Researcher: The target is a LysR family transcriptional regulator from Pseudomonadota, possibly a single domain of it.

Target sequence: MFHQLIPLVKAFKQAYPDIELELTSNEGFVDLLEKKTDLAIRIGQLSDSTLHARPLGSSLLYIVASPNYLTKRGVPEKVADLTQHETIGFSGPKVLNHWPLKGFQALQPVLTSSNGETVRQLALAGNGIACLSGFMVKKDIEEGRLIPLFERDKLTNTGREQVNAVYYKSSNVAKRISAFIDFIQPQLTL

Starting minibinder: MTFEELAARILFDYARYVRREERREGRRPRYRFPLELYWDPENGQPIALFEFTLRDDEDDDRRRR

Predicted structure:
Amino acid sequence: MFHQLIPLVKAFKQAYPDIELELTSNEGFVDLLEKKTDLAIRIGQLSDSTLHARPLGSSLLYIVASPNYLTKRGVPEKVADLTQHETIGFSGPKVLNHWPLKGFQALQPVLTSSNGETVRQLALAGNGIACLSGFMVKKDIEEGRLIPLFERDKLTNTGREQVNAVYYKSSNVAKRISAFIDFIQPQLTL
Amino acid sequence: MTFEELAARILFDYARYVRREERREGRRPRYRFPLELYWDPENGQPIALFEFTLRDDEDDDRRRR
Repeated sequence: MFHQLIPLVKAFKQAYPDIELELTSNEGFVDLLEKKTDLAIRIGQLSDSTLHARPLGSSLLYIVASPNYLTKRGVPEKVADLTQHETIGFSGPKVLNHWPLKGFQALQPVLTSSNGETVRQLALAGNGIACLSGFMVKKDIEEGRLIPLFERDKLTNTGREQVNAVYYKSSNVAKRISAFIDFIQPQLTL
Repeated sequence: MTFEELAARILFDYARYVRREERREGRRPRYRFPLELYWDPENGQPIALFEFTLRDDEDDDRRRR
């Protein structure tokens, strides 16, 4: 899970050897109130009035399949064509299985997982069509391992695309965090 | 950009930001940057949690008066 991050952390340690890094990777629900978090990066809106949420940009959803799958099963041209295809879904929250397409009908996935990386690997291996965040698949798309589908028809503002910087209004460092976000926000492109 | 690359970008940018402020003040405090990466099962999305902790008490001397 951290394999993509480790090379970037090495460059950080070389540039800033006097800054101590501590890295943790977890799965599961996180309660921001229980953590000593100064800043969180997360997707979606928050309803907690004790938090500031500063938009950093958007990461779109992509409906994708491998070239090998598409060679074998054909390219769907209309949303209705999805009934003739194998779909890979999530066993978790229902919102993950609602694809950003007008007229999308619920499908019976041939495979499900609770893990987005597993869904990505299943799609890469040619098991079907999946809907995943650009954070998961953008590099695969750029390198041709996954082909984006329905790009003209997909919806791009469904509440699952907005990336926010989040921090407590009452934090001792809130002013510093706010100033930092002012500094990076114009330079950041997702 | 992957989410891990975004998290790294935040680490780099914050380090640069605080070091710029410190050069103007002529001090170099030590920092600890805990970074936690989570997979949020409710939304099926990653979360990055940053702590930007100062380890030196010497910065407090500048805030008196």

Modeller: Every structure and binding outcome here comes from prediction, and nothing is measured.

Researcher: What does L35A+E51T do to the starting design?

Modeller: The result is expected to be a stronger binder, and becomes the working design. In the binder's first strand, Ala35 gives up leucine's packing on target Leu23 but keeps the backbone hydrogen bonds to Glu22 and Thr24. In its second strand, Thr51 only grazes the target. Removing a negative charge near target Asp38 may help, though the edits cannot be separated.

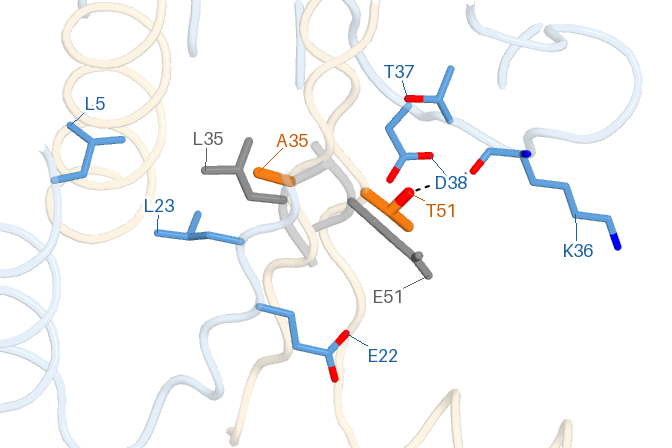
L35A+E51T near target Glu22, Leu23 and Asp38, with old side chains gray, new ones orange and target residues blue. Here and below, any dashes link polar atoms that lie close in one sampled model; some don't hold up in repeat predictions, and the text doesn't count them.

Researcher: How about D13A+Q45E?

Modeller: A much weaker binder is expected. In the binder's helix, Ala13 keeps contact with target Ile184 but loses Phe180. In the second strand, Glu45 trades packing on target Ile43 for a salt bridge with Arg160. Burying a charge beside nonpolar residues could cost more than that bridge returns.

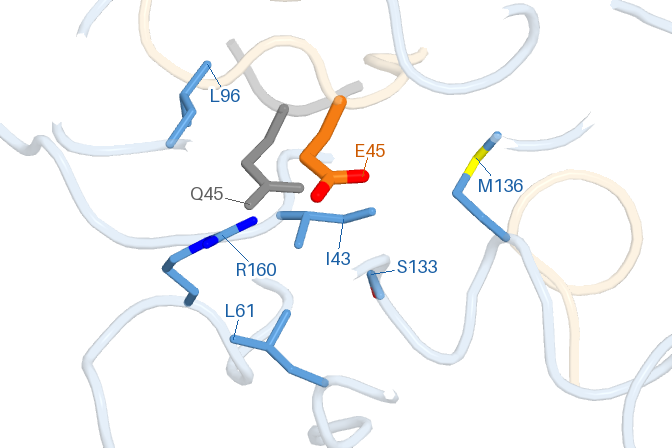
Q45E with target Ile43, Met136 and Arg160.

Researcher: And Y17F+N43T+R55I?

Modeller: Predicted binding is about the same, so the working design stays. Binder Phe17 packs on target Ala179, Phe180 and Phe183 as tyrosine does, suggesting the hydroxyl is dispensable. In the binder's loops, Thr43 loses a hydrogen bond to the backbone of target Ile43, while Ile55 gains contact with Glu20.

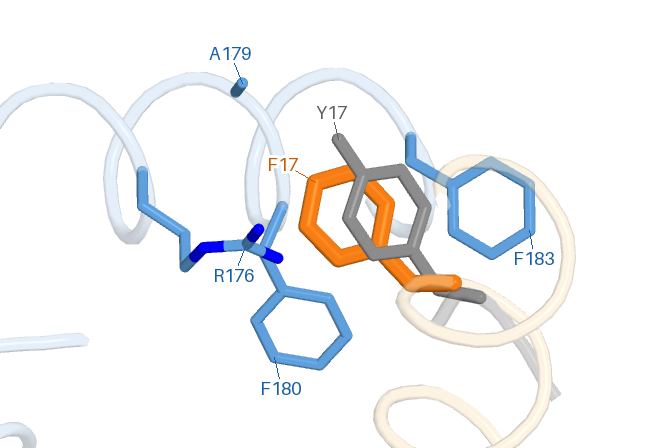
Y17F with target Ala179, Phe180 and Phe183.

Researcher: What happens with L11R+F12A+D13N in the helix?

Modeller: This is expected to be a far weaker binder, with no reliable placement on the target. In the working design, Leu11 rests on target Leu21, Phe12 on Ala11, Phe12 and Tyr16, and Asp13 on Phe180 and Ile184. Adding a charge and removing a ring probably spoils this largely hydrophobic fit.

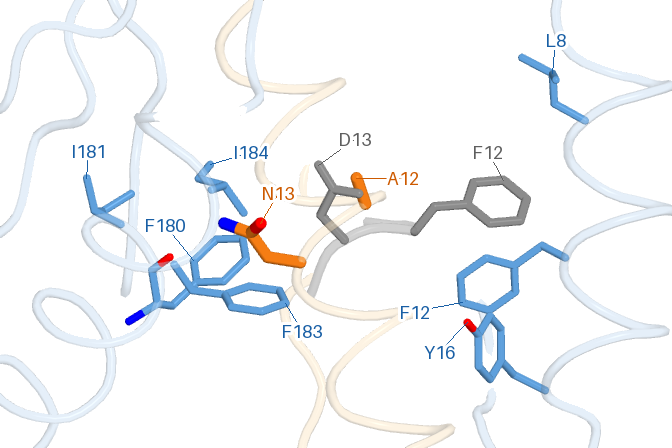
D13N and F12A laid onto the earlier pose, near target Phe12, Tyr16 and Phe180.

Researcher: Next, E42R+F50D?

Modeller: The expected binder is again much weaker, and its position is uncertain. Binder Glu42, in a loop, pairs with target Arg42, which an arginine would repel. Binder Phe50, in the second strand, covers target Leu39 and Ile41, a greasy surface ill suited to aspartate. Either edit could be responsible.

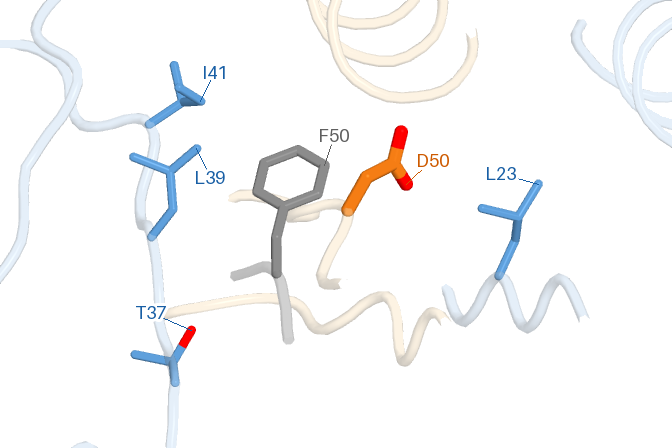
F50D laid onto the earlier pose, beside target Leu39 and Ile41.

Researcher: What about D40Y+A48K in the strands?

Modeller: The prediction is a far weaker binder with no dependable docking. Tyrosine cannot keep binder Asp40's salt bridge to target Arg42. Binder Ala48 pairs through its backbone with target Ile41, and a long, charged lysine may crowd that junction.

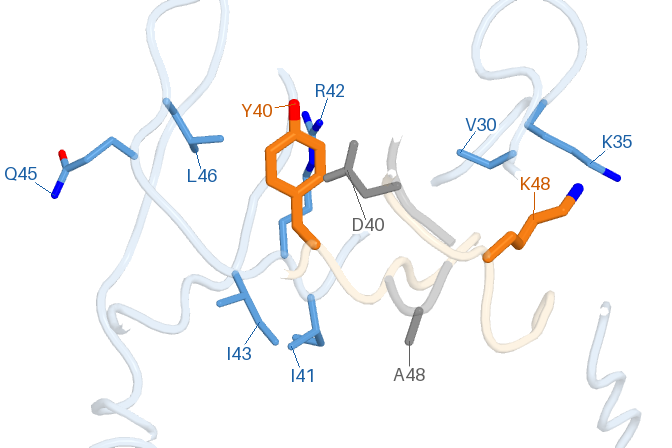
D40Y+A48K laid onto the earlier pose, near target Ile41 and Arg42.

Researcher: How does R9L+R16D fare?

Modeller: It is expected to be a much weaker binder, and no trustworthy complex emerges. In the working design's helix, Arg9 hydrogen-bonds to the backbone of target Gln187 and lies against Leu188, while Arg16 only brushes Tyr16 and Gln187. Such modest contacts do not fully explain so large a drop.

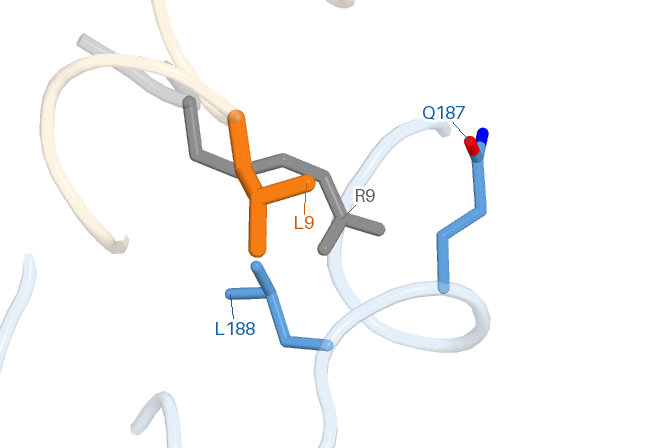
R9L with target Gln187 and Leu188.

Researcher: And F12R+R16S?

Modeller: That gives a weaker binder in the prediction. Binder Arg12 still lies against target Phe12 and Tyr16 but loses Ala11, and Ser16 remains peripheral. Arginine's long chain can provide some packing, but its charged tip probably suits this patch less than a ring does.

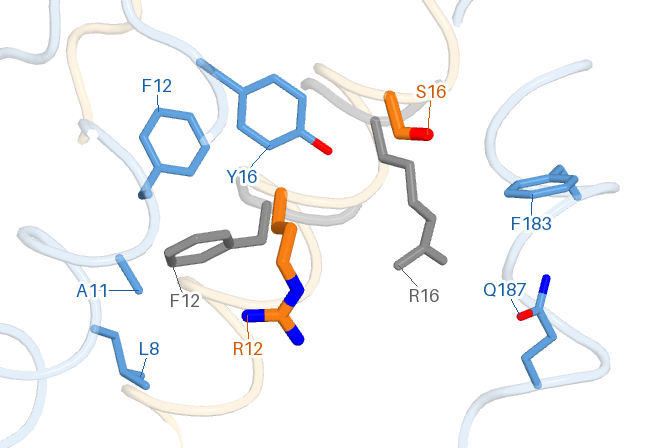
F12R+R16S with target Ala11, Phe12 and Tyr16.

Researcher: What comes of Y17E+Y31F?

Modeller: Expect a much weaker binder. Binder Glu17 makes no lasting contact where tyrosine covers target Ala179, Phe180 and Phe183. In the first strand, Phe31 keeps its packing on target Ile19 and its backbone bond to Glu20, losing the one to Asp18. The missing ring at 17 seems the likelier cause.

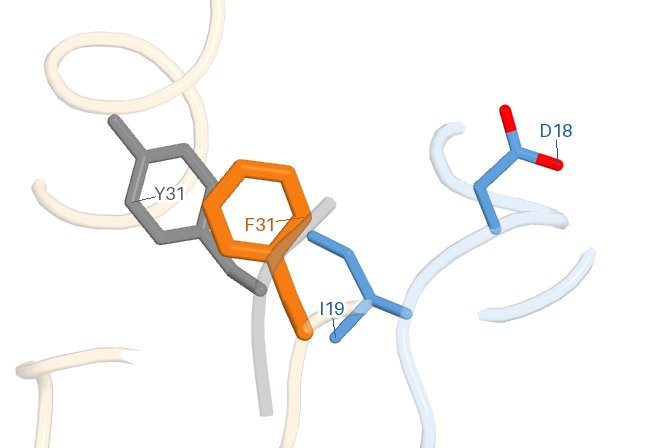
Y31F with target Asp18 and Ile19.

Researcher: Then Y17F+Y38G?

Modeller: This pair is expected to make a stronger binder and is carried into the working design. Binder Phe17 preserves the aromatic packing. In the first strand, Gly38 gives up tyrosine's contacts with target Asn26, Phe29, Val30 and Lys35, while nearby binder Glu36 gains packing on Thr24 and a hydrogen bond to Asn26. Since Y17F appeared earlier in a neutral step, glycine may be letting the strand settle, but that remains an inference.

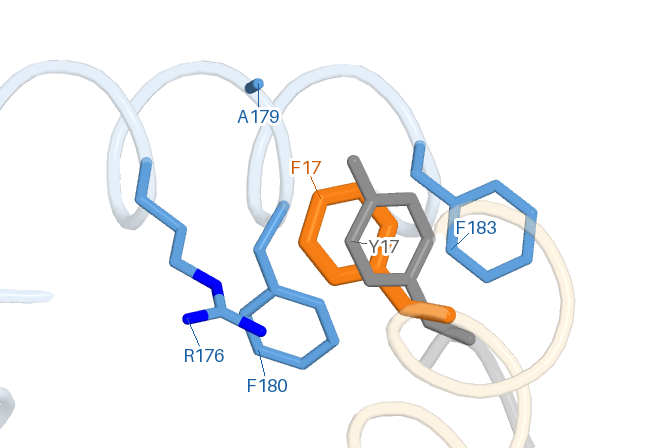
Y17F with target Arg176, Ala179, Phe180 and Phe183.

Researcher: What does D13W+D40W do?

Modeller: A far weaker binder is predicted, without a convincing bound arrangement. Tryptophan may be too bulky where binder Asp13 meets target Phe180 and Ile184. Replacing binder Asp40 also removes the charge that pairs with target Arg42, as in the earlier tyrosine variant.

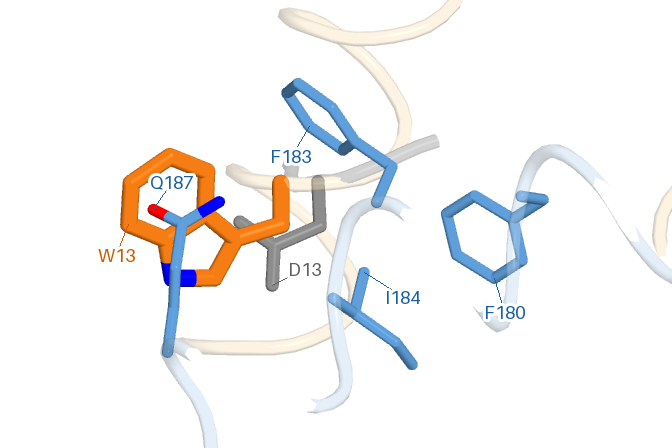
D13W near target Phe180, Phe183 and Ile184.

Researcher: How about D13A+P34K+T51Y?

Modeller: Together they are expected to give a stronger binder, and all three join the working design. Binder Lys34 forms a salt bridge with target Glu22, which proline scarcely reaches, and removing proline may also suit the strand. Binder Tyr51 packs on target Lys36 and Thr37, and Ala13 touches Phe180. Alanine's presence here shifts suspicion for the earlier drop toward Q45E.

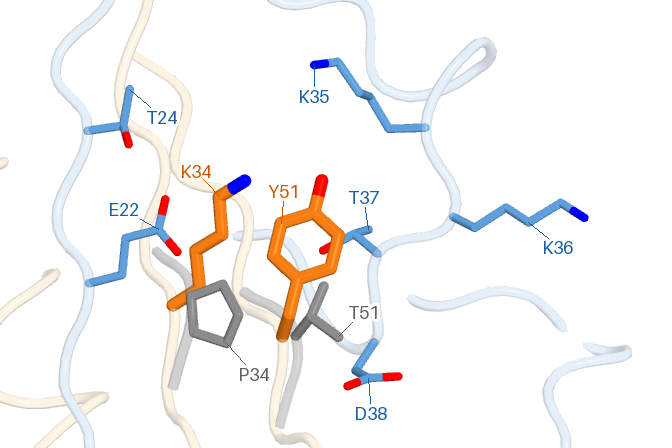
P34K and T51Y with target Glu22, Lys36 and Thr37.

Researcher: And F3L+F12N?

Modeller: The variant is expected to be a weaker binder. Near the start of the binder's helix, Leu3 keeps target Phe135 but no longer reaches Ile41 or Ile43. Binder Asn12 hardly meets the patch of Leu8, Ala11, Phe12 and Tyr16 that phenylalanine covers. Both edits shed hydrophobic contact, a plausible cause.

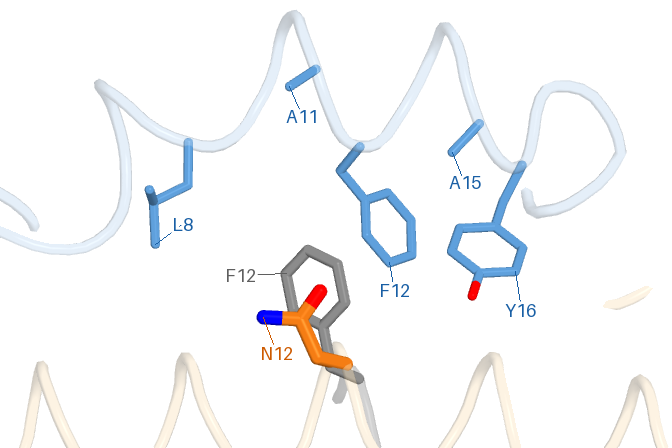
F12N with target Leu8, Ala11, Phe12 and Tyr16.

Researcher: What about R16Q+A48G?

Modeller: The prediction points to a much weaker binder. Binder Gln16 packs on target Phe183 and Gly48 keeps the backbone bond to Ile41, so the local contacts do not explain it. Glycine might loosen the strand, and the binder's helix loses contacts with target Leu8, Ile43 and Leu190.

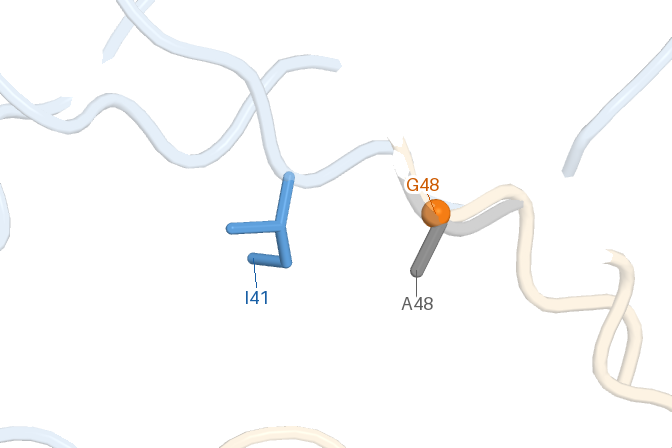
A48G beside target Ile41.

Researcher: Next, Y31F+P41F?

Modeller: Expected binding is essentially unchanged, and neither edit is kept. Binder Phe31 loses a hydrogen bond to target Arg176 and packing on Ile19. In the loop, Phe41 retains proline's contacts with target Phe29 and Asp31 and adds a backbone bond to Val30. Gains and losses may cancel.

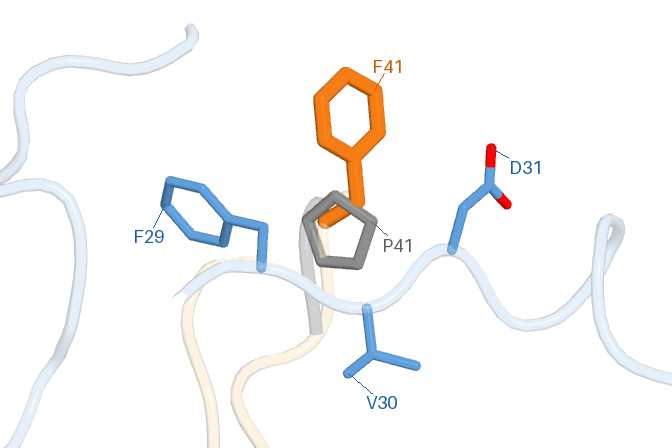
P41F with target Phe29, Val30 and Asp31.

Researcher: What if two earlier edits are reversed, with A13D+A35L?

Modeller: The binder is expected to be neither stronger nor weaker, so the alanines stay. Binder Asp13 regains target Ile184, and Leu35 regains Leu23. This suggests that the earlier gains owe more to the accompanying edits at 34 and 51.

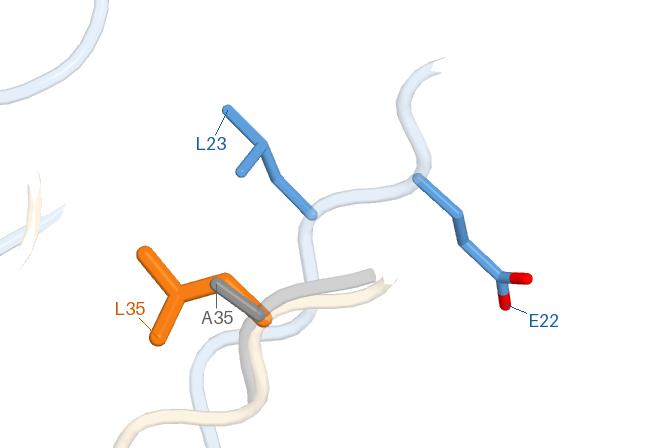
A35L with target Glu22 and Leu23.

Researcher: How does F12Y+R19M+R20Q fare?

Modeller: It is predicted to bind about as well, leaving the working design in place. Binder Tyr12 packs on target Leu8, Val9 and Phe12, consistent with a ring suiting this site. Further along the helix, Met19 trades a salt bridge with target Asp18 for packing on Phe12 and Tyr16, while Gln20 loses Phe183.

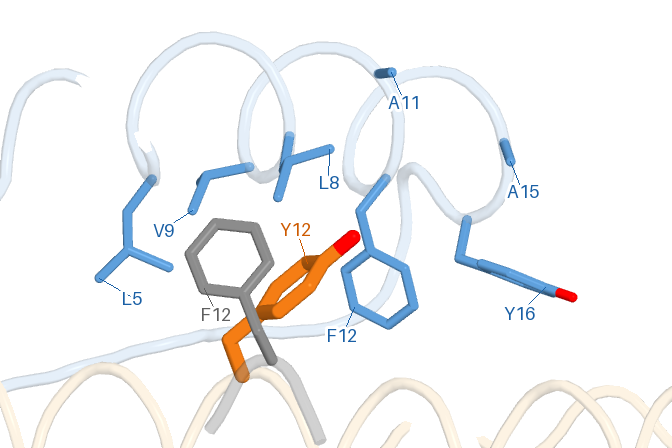
F12Y with target Leu8, Val9 and Phe12.

Researcher: And A35L+N43T?

Modeller: No real change in binding is expected, and the edits are set aside. Binder Leu35 adds packing on target Phe2 and Leu23 with the same backbone bonds, while Thr43 loses the hydrogen bond to target Ile43. Both positions appear tolerant of these swaps.

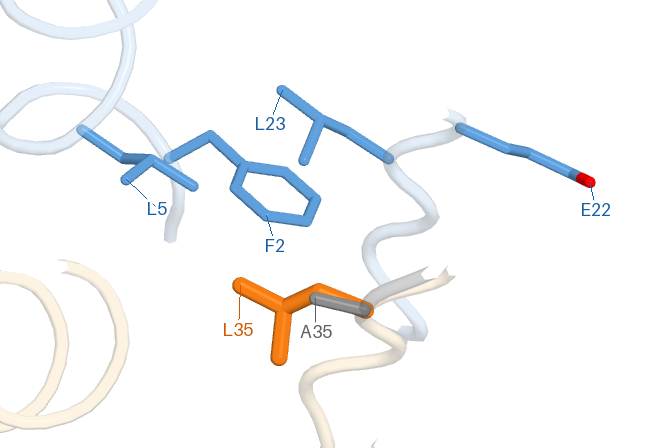
A35L with target Phe2, Glu22 and Leu23.

Researcher: Which design is best overall?

Modeller: The working design from step 12, which is expected to be a much stronger binder than the start and has a confidently predicted interface. It carries D13A+Y17F+P34K+L35A+Y38G+E51Y.

Final sequence: MTFEELAARILFAYARFVRREERREGRRPRYRFKAELGWDPENGQPIALFYFTLRDDEDDDRRRR

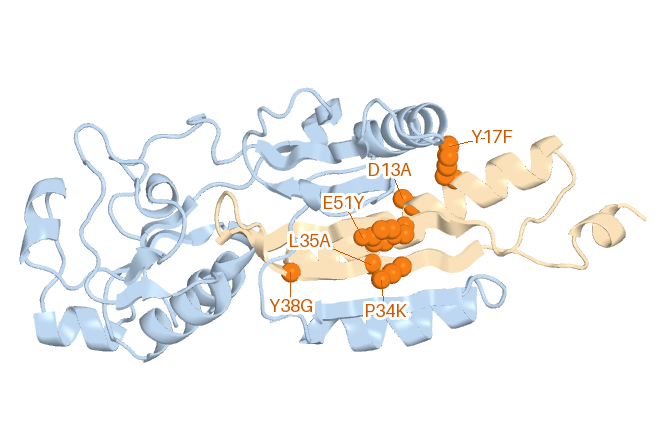
The final complex, with the target pale blue, the binder pale orange and side chains that differ from the start as orange spheres.

Researcher: What does this target want from a binder?

Modeller: The predictions favor a hydrophobic helix face flanked by strands that pair with the target's backbone, at Glu20 to Asn26 on one side and Asp38 to Ile41 on the other. On the helix, they favor aromatic rings at binder position 12, against target Leu8 and Phe12, and at 17, against Phe180 and Phe183. They also support keeping Phe3 against target Ile41, Ile43 and Phe135, Leu11 against Leu21, and a small residue at 13.

On the strands, the favored binder has Phe50 over target Leu39 and Ile41, Ala48 beside Ile41, Gly38 near Val30 and Tyr51 against Lys36 and Thr37. Its charges complement the target, with Lys34 facing Glu22, and Asp40 and Glu42 near Arg42.

The predictions disfavor charged or small polar replacements for the binder's packing rings, bulky aromatics at 40, glutamate at 45, and lysine or glycine at 48. Every variant replacing binder Arg16 is also predicted to be weaker, despite its slight contacts. Because all these edits come in combinations, each single-position preference is an inference.